# Edits to a nanobody against a polymerase beta nucleotidyltransferase domain protein

The target is a polymerase beta nucleotidyltransferase domain-containing protein from the Parcubacteria group.

Target sequence: MLNLTEEQKTRLKVVAEKYSLKFVVAHGSYATGKEHKGSDLDIAVLGIKEIPFHKQLELHGDLANIFGDNEIRELDLKELNKTDALFRYLVVRDGVLLCGNNADYEEFKAYARRDFELSKDLFDLEELLVKKQNKLLHRAYA

Starting nanobody, numbered sequentially: QVQLVESGGGLVQAEGSLRLSCLVSGDAFSGGIMGWYRQAPGKQREFVARISSSGYPLYADSVRGRFTISKDNSKKTLYLQMGSLQPEDTAVYYCRLRFYDEYWGQGTQVTVSS

Backbone model:
């Protein structure tokens, strides 16, 4: 289970302000308490706006200065603005808020859960429509 | 489904260079952590280099300055540029991807002769 010192919390707040982050969330095994030797520390962030790739590299470095990043315990960073619905759902299912406004995070969780269910329904509908179209084409040309 | 296919290994003289490639099938490439590991005969598999999902590199001390990890998202390919090769770099090199699950390639042999 990931537990931040008071110094880490203060430094993380400074980083969140530097990059205009709404929140910072731990996910994966360190968030669920199922980490083992060699598990990655998985961090997700949501910016007020999409974070450009070169800024994500800088952000990773700043987080590595706070949490460490090495071969024994790697750090991974994902920015949530451009992730798929499944990933966002998995983050909020297991996620632990490290920094940021709790109301913003609760709103994002509600969105991520709803978006995942809608995306699943649309995928299921697309499959049915493709099957129907294929049946019509086979009858027309068979 | 994710598959990793390594290439670029072979026999090279000391001080030579090789570039390893790892082609990734499926949609996990840009979202995953990718890296290279190696295993010499009679030794445990060891970390060589890793590139994070955001592109941030990490190197083992033994290869820092000689090896460069990179990826090309458009080709879904991970690279390891190996320079100043020495006999102790002889090993089977494995590509690794972590994206929810952990995936490994079959390995490619690198042999450095003196």
């Amino acid at each position: 289970m990931l537990n931040l010192t008071e110094e880490q919390k203060t430094r993380l707040k400074v980083v969140a302000e530097k990059y205009s982050l709404k929140f910072v969330v731990a996910h994966g095994s360190y968030a669920t308490g199922k980490e083992h030797k060699g598990s990655d520390l998985d961090i997700a962030v949501l910016g007020i706006k999409e974070i450009p790739f070169h800024k994500q590299l800088e952000l990773h470095g700043d987080l590595a200065n706070i949490f460490g990043d090495n071969e024994i315990r790697e750090l991974d960073l994902k920015e949530l603005n451009k992730t798929d619905a499944l990933f966002r759902y998995l983050v909020v299912r297991d996620g632990v808020l490290l920094c940021g406004n709790n109301a913003d995070y609760e709103e994002f969780k509600a969105y991520a859960r709803r978006d995942f269910e809608l995306s699943k329904d649309l995928f299921d509908l697309e499959e049915l429509l493709v099957k129907k179209q294929n049946k019509l084409l086979h009858r027309a040309y068979a | 489904q994710v598959q990793l296919v390594e290439s670029g290994g072979g026999l090279v003289q000391a001080e030579g260079s090789l570039r390893l490639s790892c082609l990734v099938s499926g949609d996990a490439f840009s979202g995953g952590i990718m890296g290279w590991y190696r295993q010499a005969p009679g030794k445990q598999r060891e970390f060589v280099a890793r590139i994070s999902s955001s592109g941030y590199p990490l190197y083992a001390d033994s290869v820092r300055g000689r090896f460069t990890i990179s990826k090309d998202n458009s080709k879904k390919t991970l690279y390891l540029q190996m320079g100043s090769l020495q006999p102790e770099d002889t090993a089977v090199y494995y590509c690794r991807l972590r994206f929810y699950d952990e995936y490994w390639g079959q390995g490619t042999q690198v042999t450095v002769s003196s």

All structures and outcomes here were computed, and none was measured in a laboratory.

## The binder's arginines and CDR2

The first candidate combined R50N and Y56W, and its predicted binding was weaker than that of the starting design, the initial reference. In the reference, binder Arg50 formed salt bridges with target Asp69 and Glu74, while binder Tyr56 lay against target His60 and Gly61. The candidate had no reliable docked structure, so lost charge and added bulk both remained possible causes.

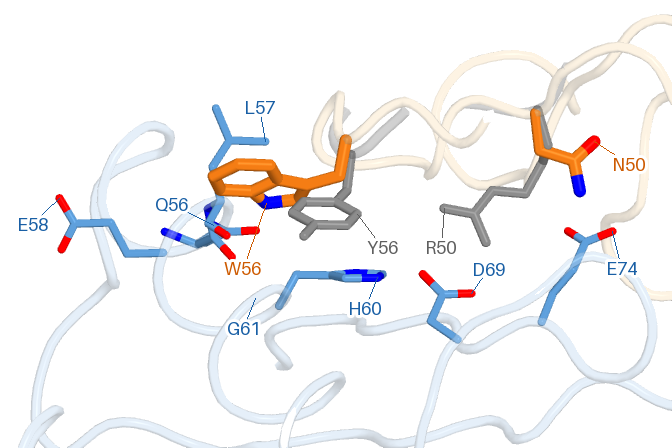
R50N and Y56W are overlaid on the reference pose near target His60, Asp69 and Glu74, with old side chains gray, new ones orange and target residues blue. Dashes in these pictures mark polar contacts in a single prediction; some don't hold up in repeat predictions, and the text doesn't count them.

R98Y, in CDR3, scored far below the reference. Binder Arg98 had rested against target Asp40 and paired with its carboxylate. Tyrosine cannot supply that positive charge, which may explain why the model found no convincing placement for the nanobody.

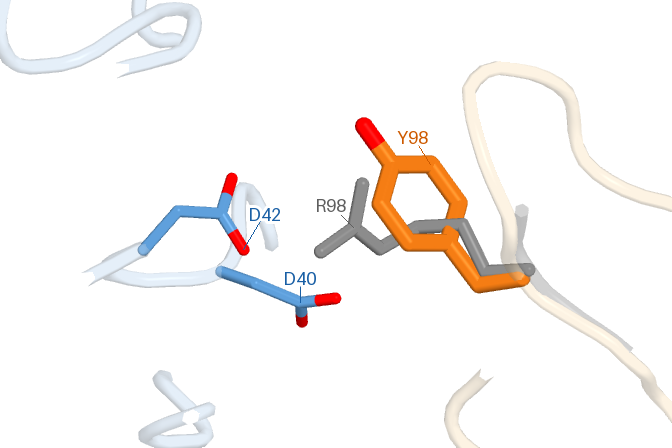
R98Y is overlaid on the reference pose beside target Asp40 and Asp42.

With R50G alone, predicted binding was much weaker and the binding geometry uncertain. Glycine removed the entire side chain that had reached target Asp69 and Glu74, suggesting that binder Arg50 anchored CDR2 to this acidic patch.

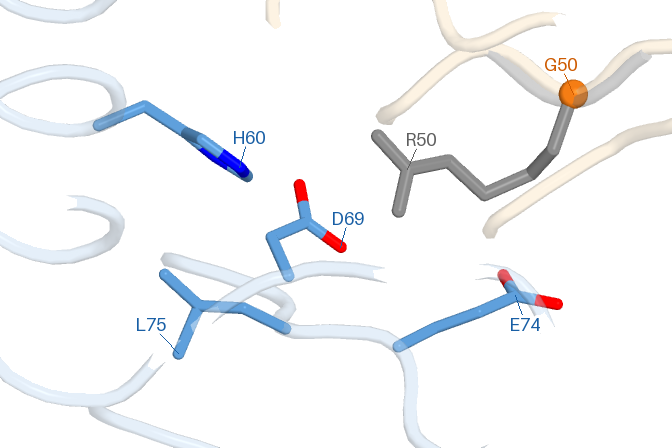
R50G is overlaid on the reference pose near target Asp69 and Glu74.

Together, Y56V, L58H and R96Y came out far behind in the prediction. They replaced the binder ring against target His60 and Gly61, the leucine against target Asn70, and the arginine paired with target Glu74. Losing that salt bridge was a plausible cause, but no dependable complex emerged and the edits were not separated.

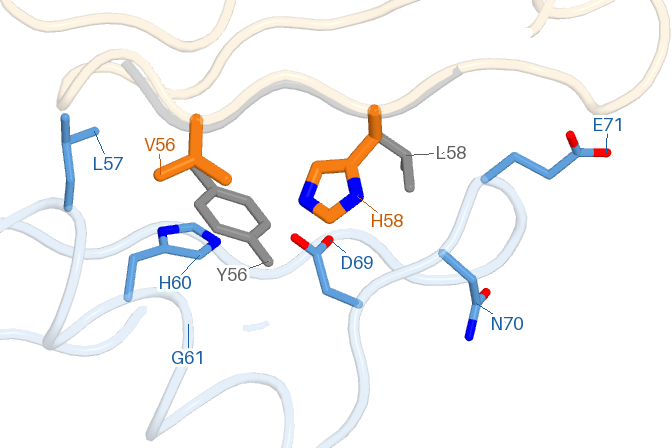
Y56V and L58H are overlaid on the reference pose near target His60, Gly61 and Asn70.

## The CDR3 tip and the other loops

F99Y was predicted to bind more tightly and became the reference. Binder Phe99 had made no consistent contact, whereas the tyrosine hydroxyl formed a hydrogen bond with target Asp84. Adding a donor to an existing ring apparently outweighed the accompanying loss of contact between binder Ile33 and target Asp40.

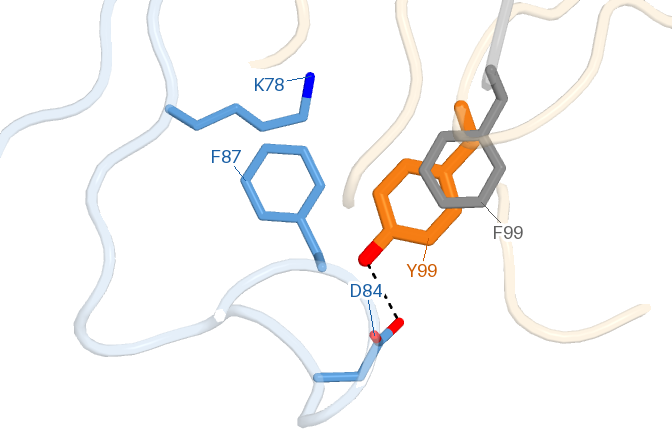
F99Y is shown with target Lys78, Asp84 and Phe87.

The pair I33L and R50N was expected to hurt binding considerably. Binder Ile33 had sat against target Asp76, and binder Arg50 had supplemented its salt bridges with a hydrogen bond to the backbone of target Leu75. The candidate could not be placed reliably. Given the result for R50G, the short, neutral asparagine was the likelier cause, although leucine may have contributed.

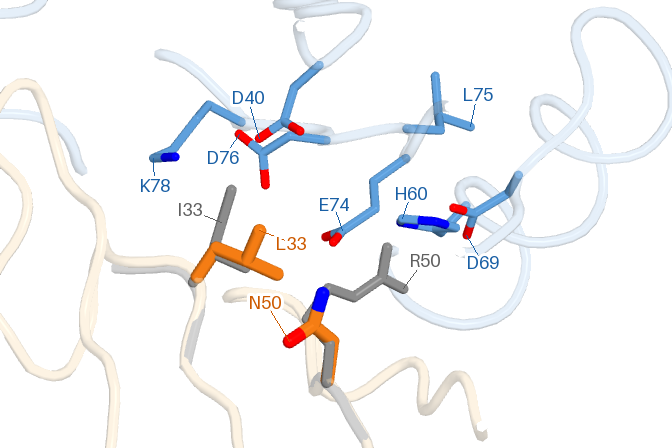
I33L and R50N are overlaid on the reference pose near target Asp69, Glu74 and Asp76.

S54T scored below the reference. Like the binder's serine, threonine touched target Gln56 and hydrogen-bonded to target His60, and it also reached target Leu77. With nothing lost at this position, the contacts did not explain the decline.

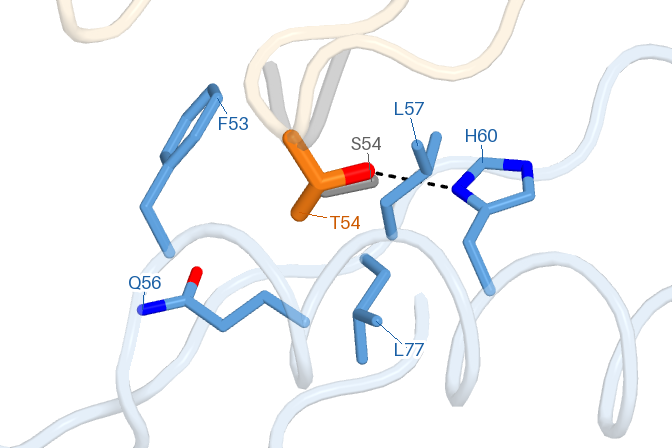
S54T is shown with target Gln56, His60 and Leu77.

Predicted binding was also weaker with P57D. Neither side chain engaged the target consistently, and neighboring binder Tyr56 even gained contact with target Ala64. A new negative charge near an acidic surface, or the loss of proline's backbone restraint, might have been responsible.

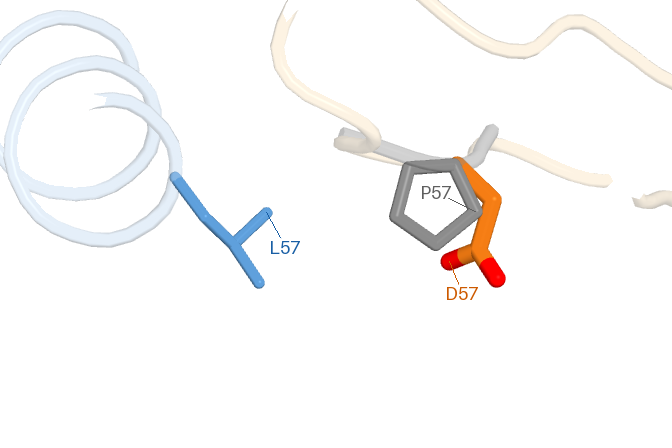
P57D is shown near target Leu57.

Y100L left the prediction essentially unchanged and was not adopted. Binder Tyr100 had covered target Leu86, Phe87 and Leu90, with hydrogen bonds to target Asp84 and the Phe87 backbone. Leucine retained only the contact with target Leu90, suggesting that a smaller nonpolar group sufficed on this hydrophobic helix.

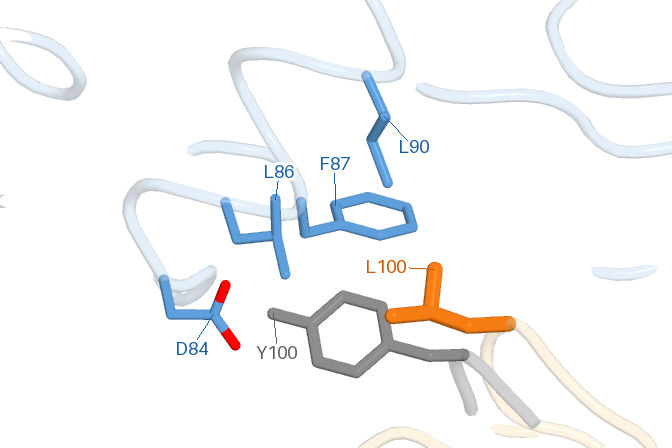
Y100L is shown with target Asp84, Leu86, Phe87 and Leu90.

Combining G31K with Y100L came out ahead in the prediction, and both edits were carried forward. Binder Gly31 had offered a backbone hydrogen bond to target Lys78, whereas the lysine formed a salt bridge with target Asp84. Binder Leu100 now leaned on target Leu86. Since Y100L alone had been neutral, the gain probably came from the lysine, which engaged the aspartate that binder Tyr100 had released.

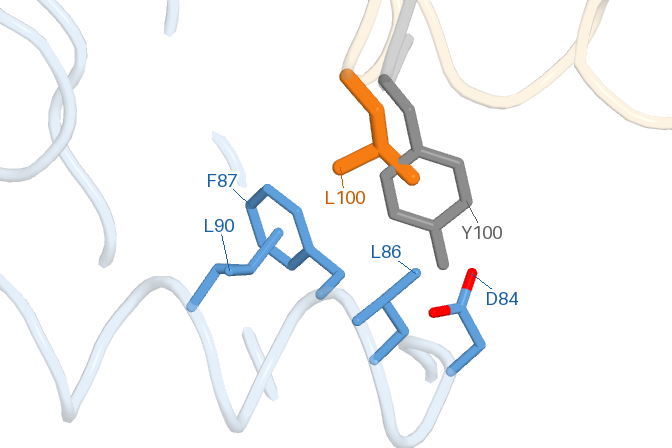
Y100L is shown beside target Leu86, Phe87 and Leu90, with Asp84 nearby.

## CDR2 and the adjoining CDR1 residues

On this new reference, S54T was again predicted to bind more weakly. Binder Ser54 here touched only target Gln56, and threonine added contact with target Leu77 and a hydrogen bond to target His60. The extra contacts gave no account of the poorer result.

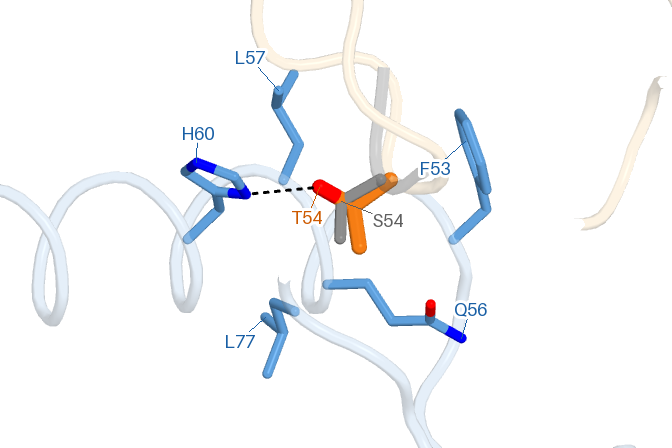
S54T is shown among target Gln56, His60 and Leu77.

M34V, in CDR1, was expected to help and entered the reference. Neither methionine nor valine held a contact with the target, and the one new feature, binder Asp61 approaching target Glu71, brought like charges together. Position 34 usually points into a nanobody's core, so the benefit may have been indirect, through the seating of the loop.

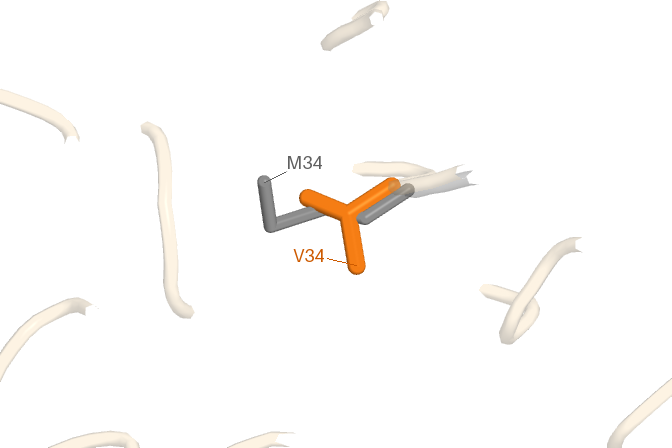
M34V is shown with no target residue close enough to be drawn.

P57I with L58V scored about level with the reference and was set aside. Binder position 57 stayed clear of the target, and Val58 met target Asp69 and Asn70 as leucine had.

Elsewhere, contacts were exchanged. Binder Lys31 gained a backbone hydrogen bond to target Lys78, binder Ile33 reached target Glu74, and binder Arg50 switched its hydrogen bond from the backbone of target Leu75 to that of Asn70. Hydrogen bonds from binder Tyr37 to target Glu74 and from the binder Ser53 backbone to target Asp76 disappeared, perhaps canceling the gains.

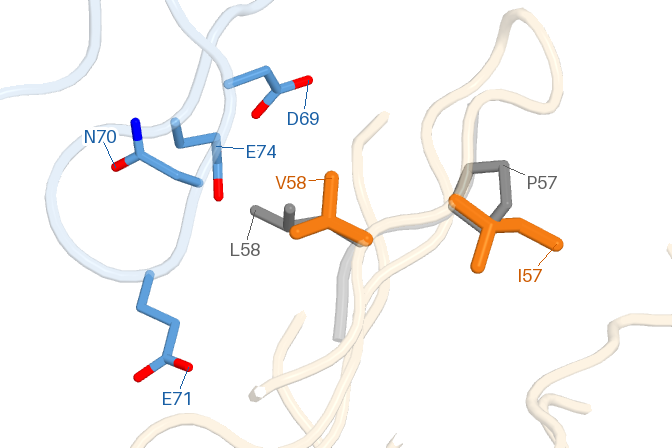
P57I and L58V are shown near target Asp69, Asn70 and Glu71.

A candidate carrying S52A, S54T and L58V likewise made no appreciable difference to predicted binding and was not retained. Binder Ala52 only grazed target His60, to which serine had hydrogen-bonded. Binder Thr54 kept its predecessor's contact with target Gln56 and bond to His60, and added packing against His60 and Leu77. Binder Val58 and the surrounding exchanges behaved as in the preceding candidate.

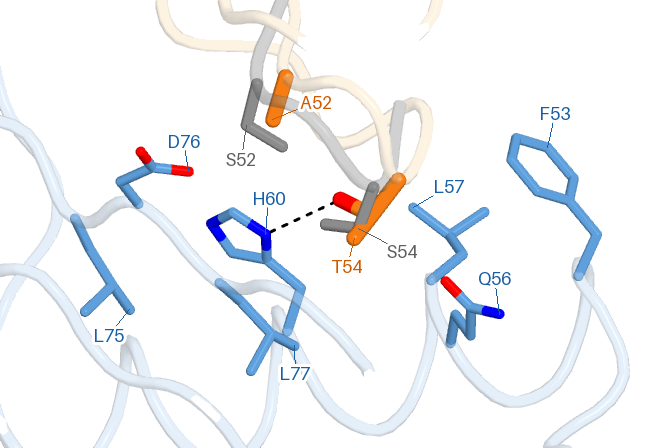
S52A and S54T are shown with target Gln56, His60 and Leu77.

Predicted binding was stronger when S54T, P57I and L58V were combined, and all three joined the reference. Binder Thr54 nestled against target Gln56, His60 and Leu77 while hydrogen-bonding to His60, and binder Ser52 was preserved. Binder Ile57 remained out of contact, Val58 stayed on target Asp69 and Asn70, and the same surrounding exchanges recurred.

Only S54T distinguished this candidate from the neutral P57I and L58V pair, yet alone it had twice been unfavorable. Its methyl group therefore seemed useful only in a suitable setting, possibly once the neighboring edits had adjusted CDR2.

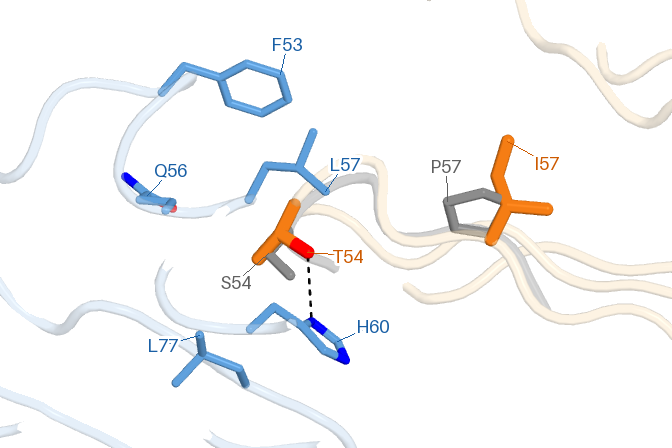
S54T and P57I are shown near target Gln56, Leu57, His60 and Leu77.

The combination of I33H, R50K and T54I fell behind in the prediction. Binder His33 gained hydrogen bonds to target Asp40 and Asp76 but left Glu74. Binder Lys50 kept the salt bridge to target Asp69, lost the one to Glu74, and bonded to the backbone of target Leu75 instead of Asn70. Binder Ile54 reached target Leu57 but had no hydroxyl for His60.

Binder Tyr37 and Phe47 picked up contacts with target Glu74, while binder Tyr56 withdrew from target Ala64 and Asp69, and binder Val58 from target Asn70. No single edit could be held responsible.

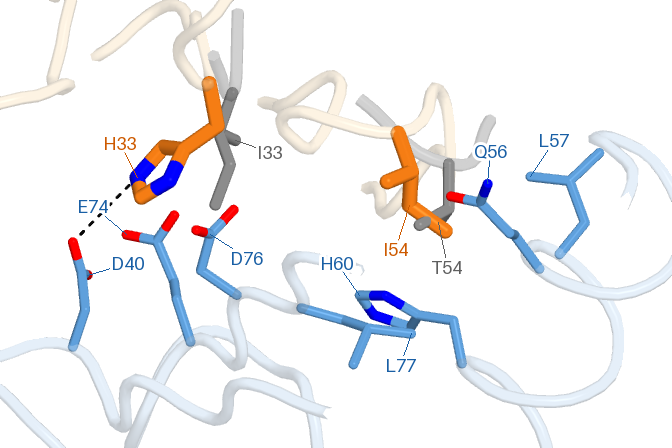
I33H and T54I are shown with target Asp40, Leu57, His60 and Asp76.

R50K by itself scored far below the reference and yielded no trustworthy pose. Positive charge alone thus appeared insufficient. Arginine's broad guanidinium group had spanned target Asp69 and Glu74 while bonding to the Asn70 backbone, an arrangement that lysine's single amino group probably could not match.

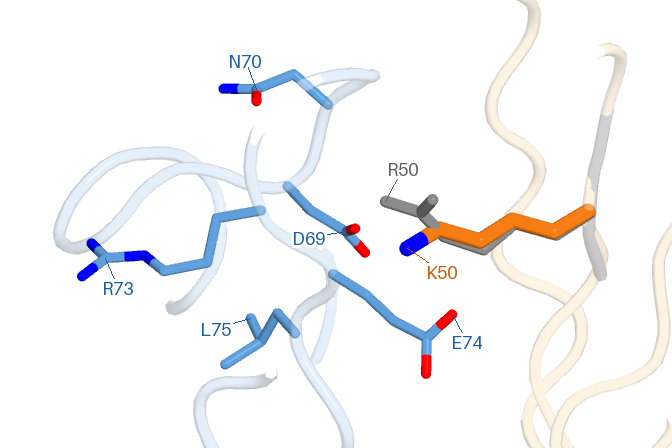
R50K is overlaid on the reference pose near target Asp69, Asn70 and Glu74.

## The interface as a whole

The best design carried G31K, M34V, S54T, P57I, L58V, F99Y and Y100L. It was predicted to bind much more tightly than the starting nanobody, with a confidently modeled interface.

Final sequence: QVQLVESGGGLVQAEGSLRLSCLVSGDAFSKGIVGWYRQAPGKQREFVARISSTGYIVYADSVRGRFTISKDNSKKTLYLQMGSLQPEDTAVYYCRLRYLDEYWGQGTQVTVSS

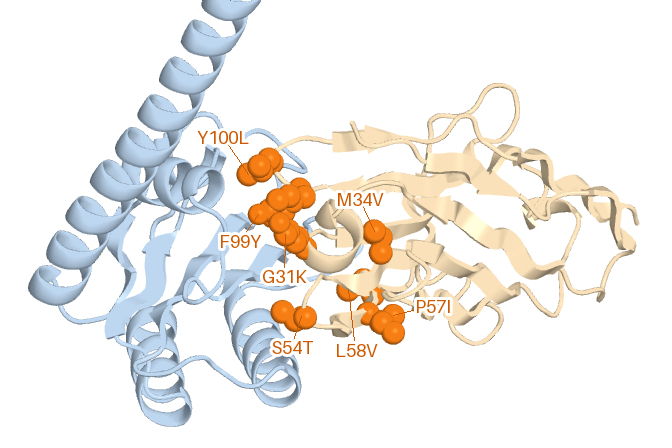
The final complex is shown with the target pale blue, the binder pale orange and the side chains that differ from the start as orange spheres.

The predictions favored arginines facing the target's acidic surface. Binder Arg50 paired with target Asp69 and Glu74, binder Arg96 with target Asp40 and Glu74, and binder Arg98 with target Asp40, Asp42, Glu74 and Asp76. Every candidate replacing one of them scored lower, although Arg96 was changed only alongside other residues.

Around target Asp84, the model preferred a positive side chain at binder position 31 and a tyrosine hydroxyl at 99. Leucine at binder position 100 was enough for target Leu86 and Phe87. Target His60 was served by small hydroxyl-bearing side chains at binder positions 52 and 54 and a tyrosine ring at 56. Threonine at 54 helped only alongside Ile57 and Val58, and valine was preferred at 34 despite making no contact.

The changes to avoid, according to the predictions, were replacing the arginines (even with lysine at binder position 50), placing aspartate at 57, and introducing threonine at 54 on its own.